The target is a Flavobacteriaceae protein annotated as a putative auto-transporter adhesin with a head GIN domain. Its site spans strands and loops, from a polar, partly acidic region to a hydrophobic patch.

Target sequence, possibly one domain of the protein: MKNIIVVSILFLTSLAFGQDNITKELGEFHEVKAYDGLSVKIVKGDKTKAVISGKSPSDVVFVNKGGKLKVRMNINEVFNGYTTFVVLYTNDIIDVLDANENAMISVKETIEQVDLELRAQEGAKIEADLKVDRLDSKAITAGVITITGTSKNQEVSVNTGGRFEGGDLVSEQTEVDVKAGGVADVNATEFVDAKVKVGGTINVYGSPRVLQKQTFVGGTINEL

Starting binder, a helical minibinder of 64 residues: MIELLKELYKLYLQKKYEEMLEKIEEYARNNPLTELEEEIIKVVYTIAMLMKNKQDYKKYYGDR

Here is the predicted structure of the unmutated complex.
Amino acid sequence: MKNIIVVSILFLTSLAFGQDNITKELGEFHEVKAYDGLSVKIVKGDKTKAVISGKSPSDVVFVNKGGKLKVRMNINEVFNGYTTFVVLYTNDIIDVLDANENAMISVKETIEQVDLELRAQEGAKIEADLKVDRLDSKAITAGVITITGTSKNQEVSVNTGGRFEGGDLVSEQTEVDVKAGGVADVNATEFVDAKVKVGGTINVYGSPRVLQKQTFVGGTINEL
Amino acid sequence: MIELLKELYKLYLQKKYEEMLEKIEEYARNNPLTELEEEIIKVVYTIAMLMKNKQDYKKYYGDR
């Protein structure tokens, strides 16, 4: 049963990807905003461009205002975003990844830079491997952020069923808050300030030298 | 608790979700809660937060 389901899923996805790809040259950007269930993969490349595949490649809209690249579907085709895929090629430093409305953003190469901001909301997802100095992560309204690697300092905010899956992101210092449910997994060697307000869970890895814990109206902070 | 829920309902109808969050936190800070009251507060707080996030999202991302 399980093996038949997996084979059937792979076969269906192959059929969905049988259409012609579209390549679109893009202007420079430093922020990526993804919407409408689109899967967006960021890959290092000499020319700044997008390659669009899947069910509705011609219905993907790119809007670049001030270096903030919005990737969305035409309004009449938003449901086809779930089976439409975008690869963004760039050598620019991308300092903000903002996934919305069930979109997914992933990055092929390790992100190595000073600052990075991650936002996942409305069911969206972000996946990346990092080597950064300062990380700011927000996972709200069922948003999910899954990251590995290192960060010297990080701030993590989770609310309303969001998830921050950062147990394999080793930090020196972490500030983390969870409100109204959700789960944050954090790893730090030196310092964690962990706060849960009105339900939720924080899991602290790395046995930090200093751990400050605060709960208000329920919630759980575990040392693992 | 009944008076809190009445006030929260009025704020909900007025779409004042941030004020709902603040009211709940003030109440919980100043009153001991039973186990049932804690569960009620978790539910109402989560609803207010969800509606606030939805309101904020439409404000910044709503023209499609």
């Amino acid at each position: 049963m399980k093996n038949i389901i997996v084979v059937s899923i792979l076969f269906l996805t192959s059929l969905a990807f049988g259409q012609d790809n579209i390549t679109k040259e893009l202007g420079e950007f430093h922020e990526v905003k993804a919407y409408d269930g689109l899967s967006v993969k960021i890959v290092k490349g000499d020319k700044t461009k997008a390659v669009i595949s899947g069910k509705s490649p011609s219905d993907v809209v790119f809007v670049n205002k001030g270096g903030k690249l919005k990737v969305r579907m035409n309004i009449n085709e938003v449901f086809n975003g779930y089976t439409t895929f975008v690869v963004l090629y760039t050598n620019d430093i991308i300092d903000v990844l903002d996934a919305n409305e069930n979109a997914m953003i992933s990055v092929k190469e390790t992100i190595e830079q000073v600052d990075l901001e991650l936002r996942a909301q409305e069911g969206a997802k972000i996946e990346a491997d990092l080597k950064v100095d300062r990380l700011d992560s927000k996972a709200i309204t069922a948003g999910v952020i899954t990251i590995t690697g290192t960060s010297k300092n990080q701030e993590v905010s989770v609310n309303t069923g969001g998830r921050f899956e950062g147990g394999d992101l080793v930090s020196e210092q972490t500030e983390v808050d969870v409100k109204a449910g959700g789960v944050a997994d954090v790893n730090a060697t030196e310092f964690v300030d962990a706060k849960v307000k009105v339900g939720g869970t924080i899991n602290v890895y790395g046995s930090p030298r200093v751990l400050q814990k605060q709960t208000f109206v329920g919630g759980t902070i575990n040392e693992l | 608790m009944i008076e809190l829920l009445k006030e929260l309902y009025k704020l909900y109808l007025q779409k004042k979700y941030e004020e709902m969050l603040e009211k709940i936190e003030e109440y919980a800070r100043n009153n001991p809660l039973t186990e049932l009251e804690e569960e009620i507060i978790k539910v109402v707080y989560t609803i207010a937060m969800l509606m606030k996030n939805k309101q904020d999202y439409k404000k910044y991302y709503g023209d499609r």

All structures and outcomes here come from computational predictions, not measurements. Each design makes its swaps in the parent sequence, the best binder so far.

## Design 1

Is K42M/T46A a predicted gain, a loss or neutral for binding? Neutral, so the parent sequence stays. In binder helix 3, methionine keeps lysine's contact with target V198 and adds G218, while position 46 remains marginal. Elsewhere, binder Y57 and Y61 lose contacts with target N100 and D98, respectively.

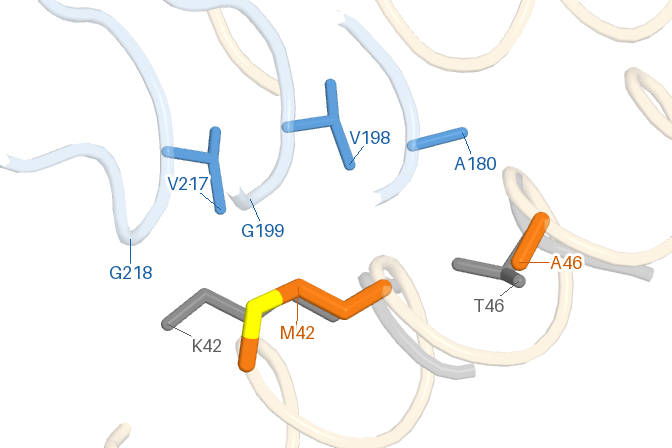
K42M/T46A near target A180, V198 and G218, with old side chains gray, new ones orange and target residues blue. Only one of the repeated predictions is pictured each time, with dashes for its possible hydrogen bonds; the text follows the consensus of the predictions, so the two can differ.

## Design 2

Is E25W/K42Y expected to bind more strongly or more weakly than the parent sequence? More weakly. E25, in binder helix 2, normally lies against target F216 and forms a salt bridge with K197. Losing its charge may matter, but the variant cannot be placed reliably.

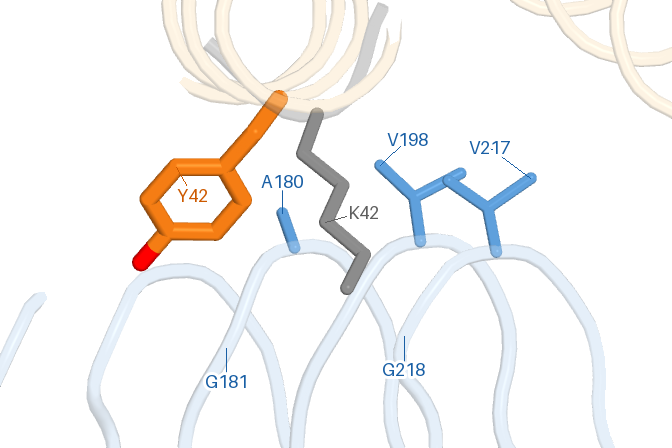
K42Y near target V198 and V217.

## Design 3

What is the predicted verdict on K42M/Y61H? Beneficial, and both swaps carry forward. Binder position 42 still rests on target V198. Late in helix 3, H61 trades tyrosine's hydrogen bond to target D98 for bonds to Y35 and Q121, and packs against Y35. The compact polar ring plausibly fits better, though neither swap is tested alone.

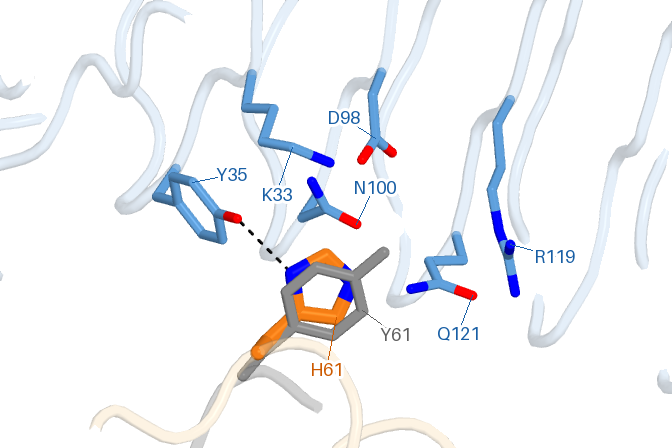
Y61H near target Y35, D98 and Q121.

## Design 4

Does E18Q/M42Q/Y60N/H61Y improve predicted recognition of the target? No, it worsens. Binder positions 18 and 60 make no lasting contact, and Q42 still meets target V198. The restored tyrosine only grazes target E101, so losing histidine's hydrogen bonds is the likeliest cost.

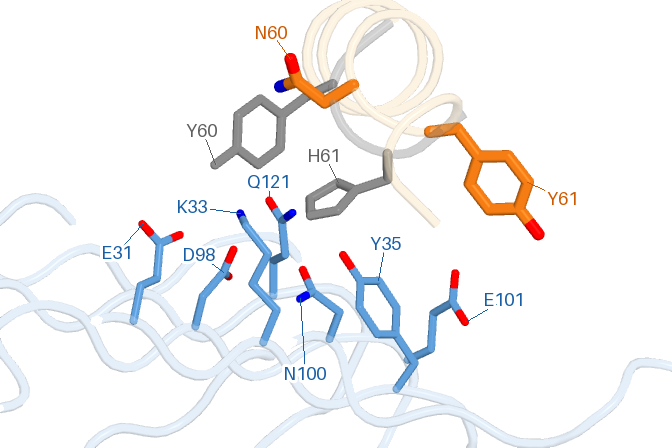
H61Y/Y60N near target Y35, E101 and Q121.

## Design 5

Is modelled binding lower or higher after Y57H/H61K? Lower. In binder helix 3, H57 gives up tyrosine's packing and hydrogen bond with target E101, bonding to Q121 instead. Binder K61 leaves target Y35 and Q121 for a backbone hydrogen bond with K70. Either exchange could be responsible.

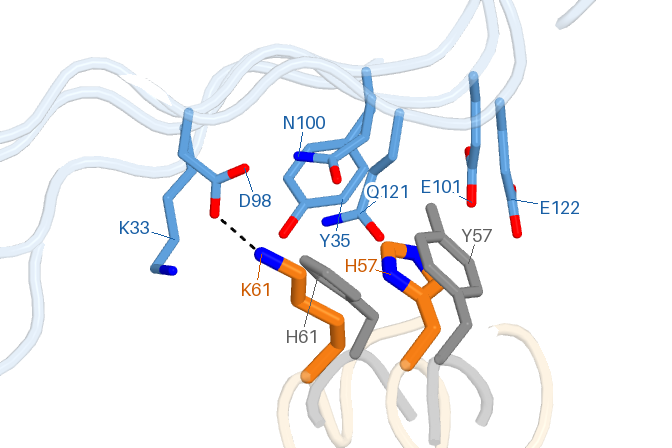
Y57H/H61K near target Y35, E101 and Q121.

## Design 6

Does E38Q/D63T count as a computed gain, a loss or neutral? Neutral, and neither swap is kept. Position 38, in binder helix 3, still touches target V217. In the binder's tail, a salt bridge to target K70 becomes a backbone hydrogen bond, suggesting that neither charge is essential.

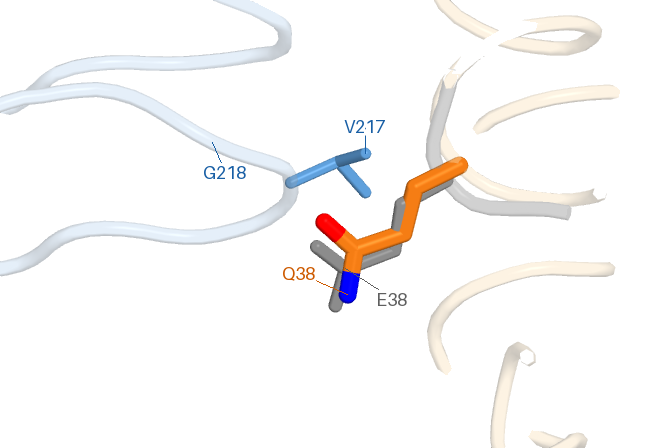
E38Q beside target V217 and G218.

## Design 7

Does R29P/Y57S make a stronger or weaker predicted binder? A weaker one. Serine hydrogen-bonds to target E122 but lacks tyrosine's broad packing. Proline still touches target F216, yet may distort helix 2, since binder A28 and L33 lose their hold on target F216 and V217.

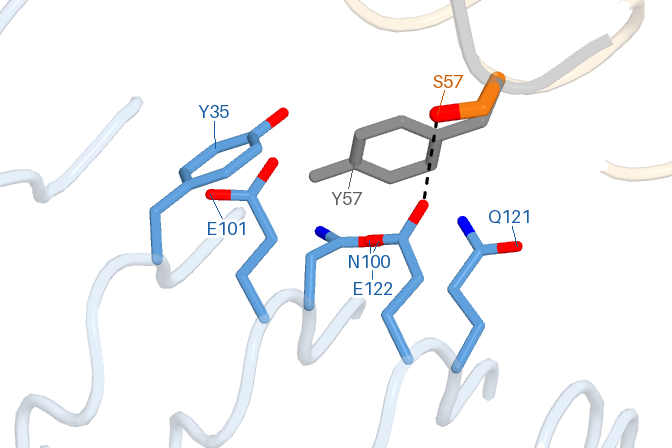
Y57S near target N100, E101, Q121 and E122.

## Design 8

What is the computed verdict on M42V/M49G/K54Q/H61Q? Strongly detrimental. In mid-helix 3, glycine removes the side chain covering target N159, K179 and A180. Binder V42 shifts to target G199, binder Q61 bonds to target E101 instead of Y35 and Q121, and binder position 54 loses a faint contact. Several losses probably add up.

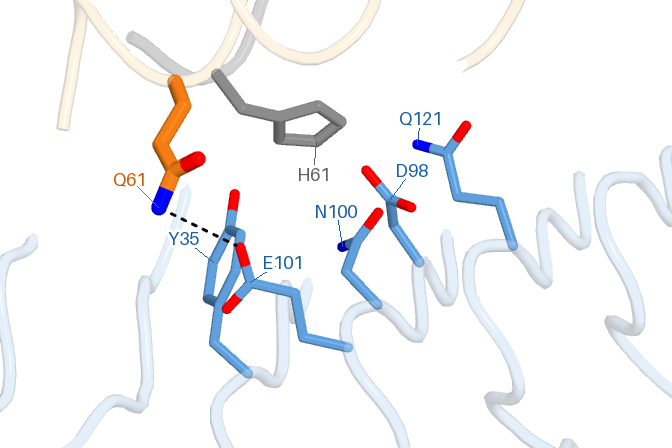
H61Q near target Y35, E101 and Q121.

## Design 9

Is M42W/D63W expected to improve recognition? No, it is predicted to worsen. Binder W42 reaches target G199 as well as V198, but W63 forfeits the salt bridge to target K70. Binder L33 and H61 also lose contacts, perhaps because the added bulk shifts the fit.

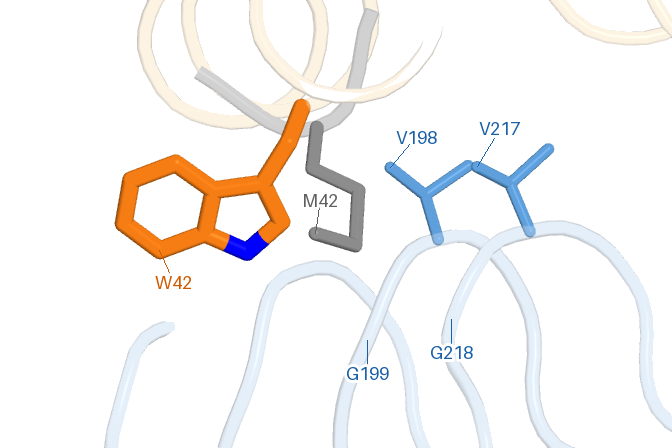
M42W near target V198, G199 and V217.

## Design 10

Is predicted binding lower or higher after N53D/Y57R? Much lower. In binder helix 3, D53 keeps hydrogen bonds to target T141 and T160 but loses N159, possibly because aspartate lacks asparagine's donor group. Binder R57 gains a salt bridge to target E122 while abandoning N100, E101 and Q121.

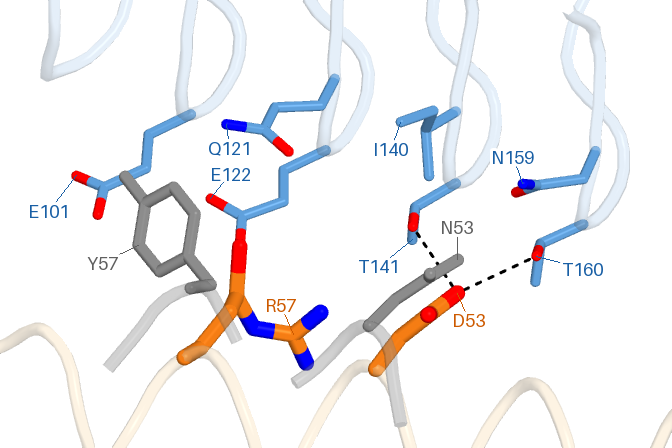
N53D/Y57R near target E122, T141, N159 and T160.

## Design 11

Is Y45F/M49E/N53S/Y57H a modelled gain, a loss or neutral? A large loss. Binder E49 gains a salt bridge to target K179, but the short S53 loses asparagine's hydrogen bonds. Binder F45 and H57 also stop packing against target A180 and Q121, respectively. The new charge pair apparently cannot compensate.

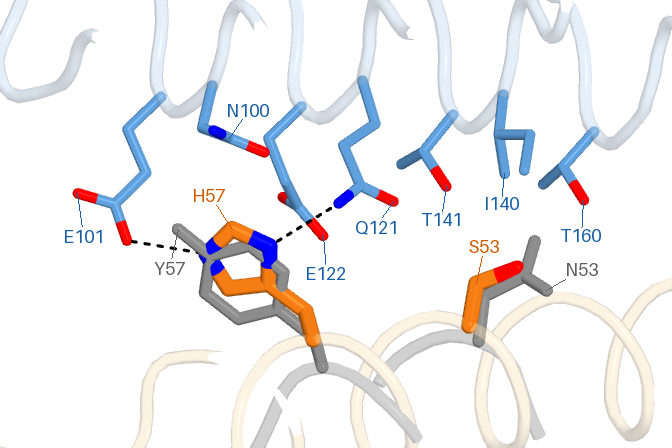
N53S/Y57H near target E101, Q121, T141 and T160.

## Design 12

Should we expect R29V/Y45Q/L50F/Y57V to bind more strongly or more weakly? Far more weakly, by prediction. The swaps remove two interface tyrosines and alter the residues facing target F216 and T160. Lost aromatic packing is a plausible cause, but no dependable arrangement of the complex emerges.

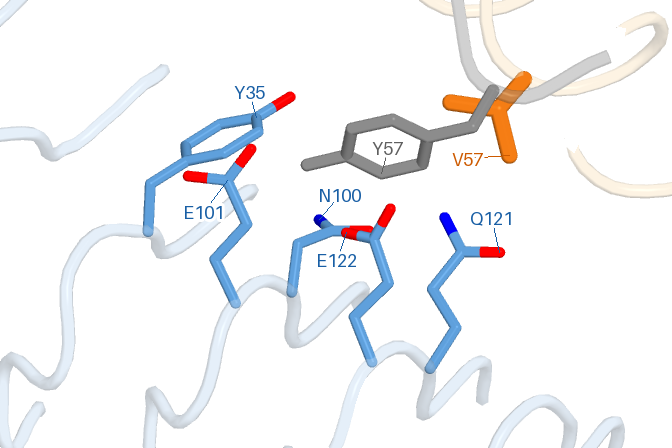
Y57V near target N100, E101, Q121 and E122.

## Design 13

What verdict does the prediction give E22D/Y60E? Beneficial, and this becomes the parent sequence. Position 22, in binder helix 2, stays out of contact. In helix 3, E60 forms a salt bridge with target K33 where tyrosine had no steady partner, which may explain the gain.

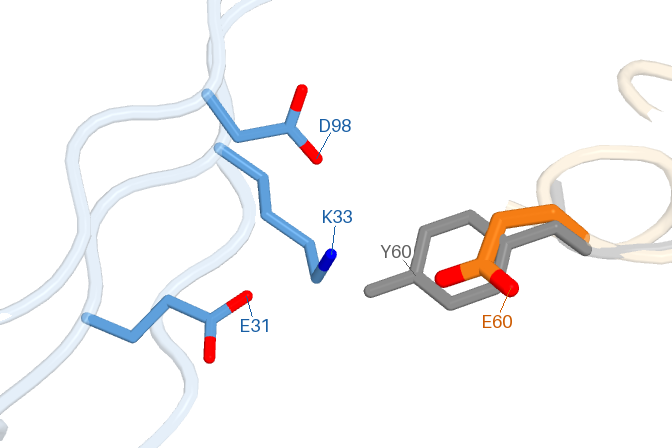
Y60E near target E31, K33 and D98.

## Design 14

Does L33A/I41Q improve computed recognition? No, it worsens. Shortening binder loop residue L33 removes its contact with target V217, and binder A28 and R29 come away from target F216. Binder position 41 only brushes the target either way. The grip on the hydrophobic patch seems to loosen.

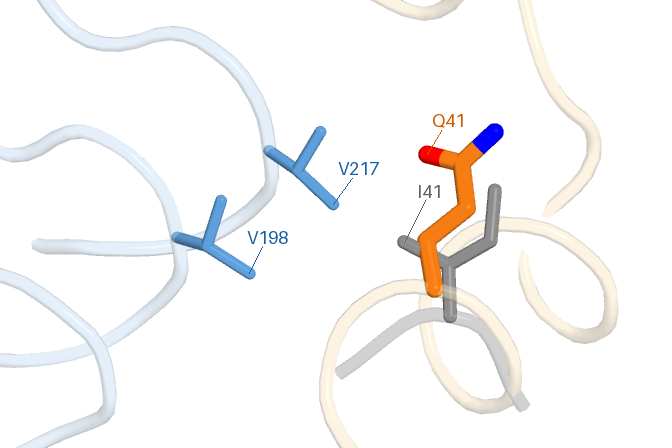
I41Q beside target V198 and V217.

## Design 15

Is expected binding lower or higher after L8A/T46A? Essentially the same, so the parent sequence stands. Position 8, in binder helix 1, has no steady target contact, and position 46 only skims target A180 before and after.

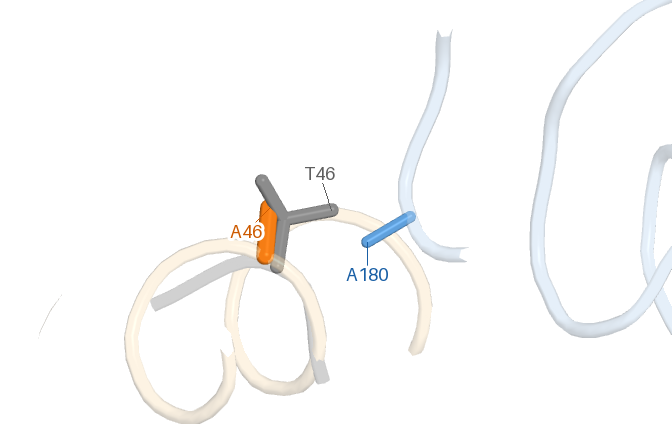
T46A beside target A180.

## Design 16

Is M49Y/Y57N a predicted gain, a loss or neutral? A loss. Binder Y49 preserves methionine's packing partners. Binder N57 hydrogen-bonds to target Q121 and E122 but loses the ring's packing, and binder H61 loses its bond to target Q121. Position 57 is the likelier cause.

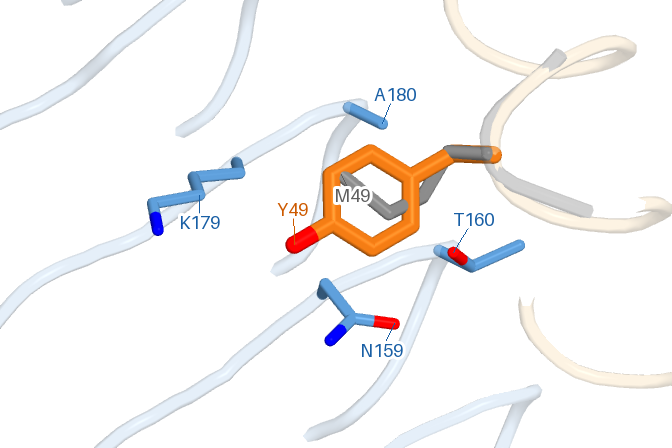
M49Y near target N159, K179 and A180.

## Design 17

Is K23R/E35Q/T46A/M49F modelled as a stronger or weaker binder? A stronger one, and all four swaps carry forward. Binder positions 23 and 35, in helices 2 and 3, remain out of contact, and 46 stays marginal. F49 covers target N159, K179 and A180 as methionine did, while binder E60 loses its salt bridge. A rigid ring may pack better, but the contacts do not explain the gain.

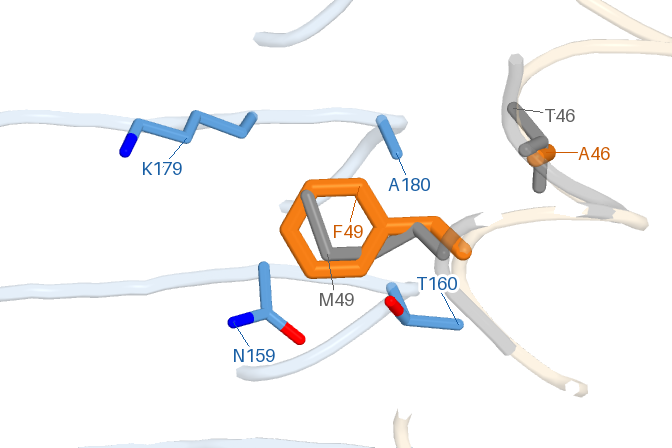
M49F/T46A near target N159, T160, K179 and A180.

## Design 18

What is the predicted verdict on D63V/R64Y? Detrimental. Binder D63 only grazes target K70, but R64 lies against target Y35 and forms salt bridges with D36 and E101. Neither replacement holds a contact, suggesting that those bridges outweigh arginine's closeness to the positive target R72.

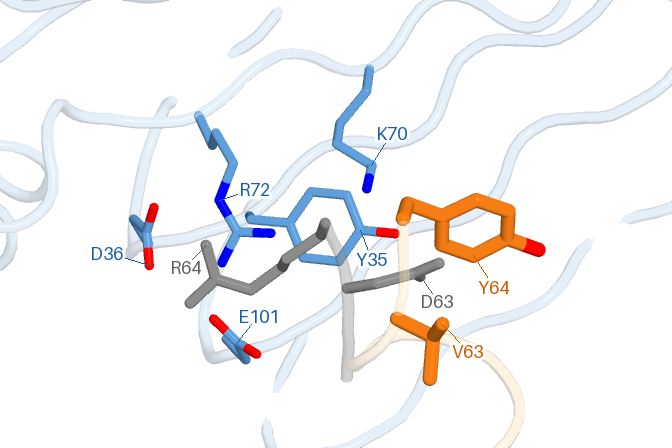
D63V/R64Y near target Y35, D36, K70 and E101.

## What this target wants

The best binder overall is design 17, which carries E22D/K23R/E35Q/K42M/T46A/M49F/Y60E/Y61H. It has a confidently modelled interface and is predicted to bind far better than the start.

Final sequence: MIELLKELYKLYLQKKYEEMLDRIEEYARNNPLTQLEEEIIMVVYAIAFLMKNKQDYKKEHGDR

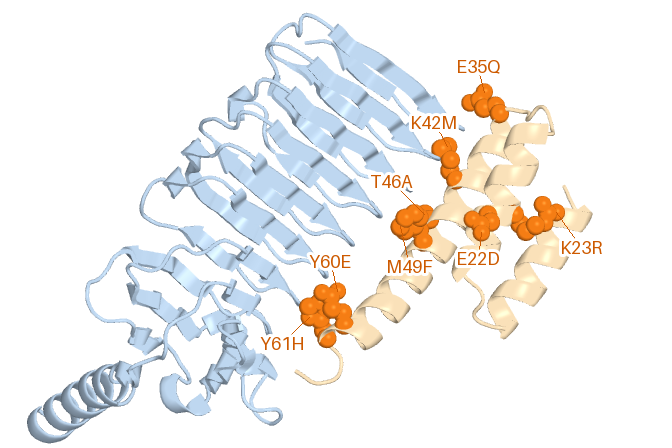
The final complex, with the target pale blue, the binder pale orange and side chains that differ from the start as orange spheres.

The predictions favor a binder whose helix 3 combines broad packing with well-placed hydrogen bonds. Binder M42 and Y45 cover target V198, and a large hydrophobic residue at 49, phenylalanine in the best design, covers target N159, K179 and A180. The amide of binder N53 bonds to target T141, N159 and T160.

In the polar region, they favor rings that also hydrogen-bond: binder Y57 at target E101, and binder H61 at target Y35 and Q121. At the ends of the interface, binder R64 supplies positive charge to target D36 and E101, binder E25 pairs with target K197, and binder A28, R29 and L33 cover target F216 and V217.

The predictions disfavor stripping the side chain at binder position 49, shortening L33, or replacing N53, Y57, H61 or R64, even when a new salt bridge or hydrogen bond appears. Because every design combines swaps, these preferences for single positions remain inferences.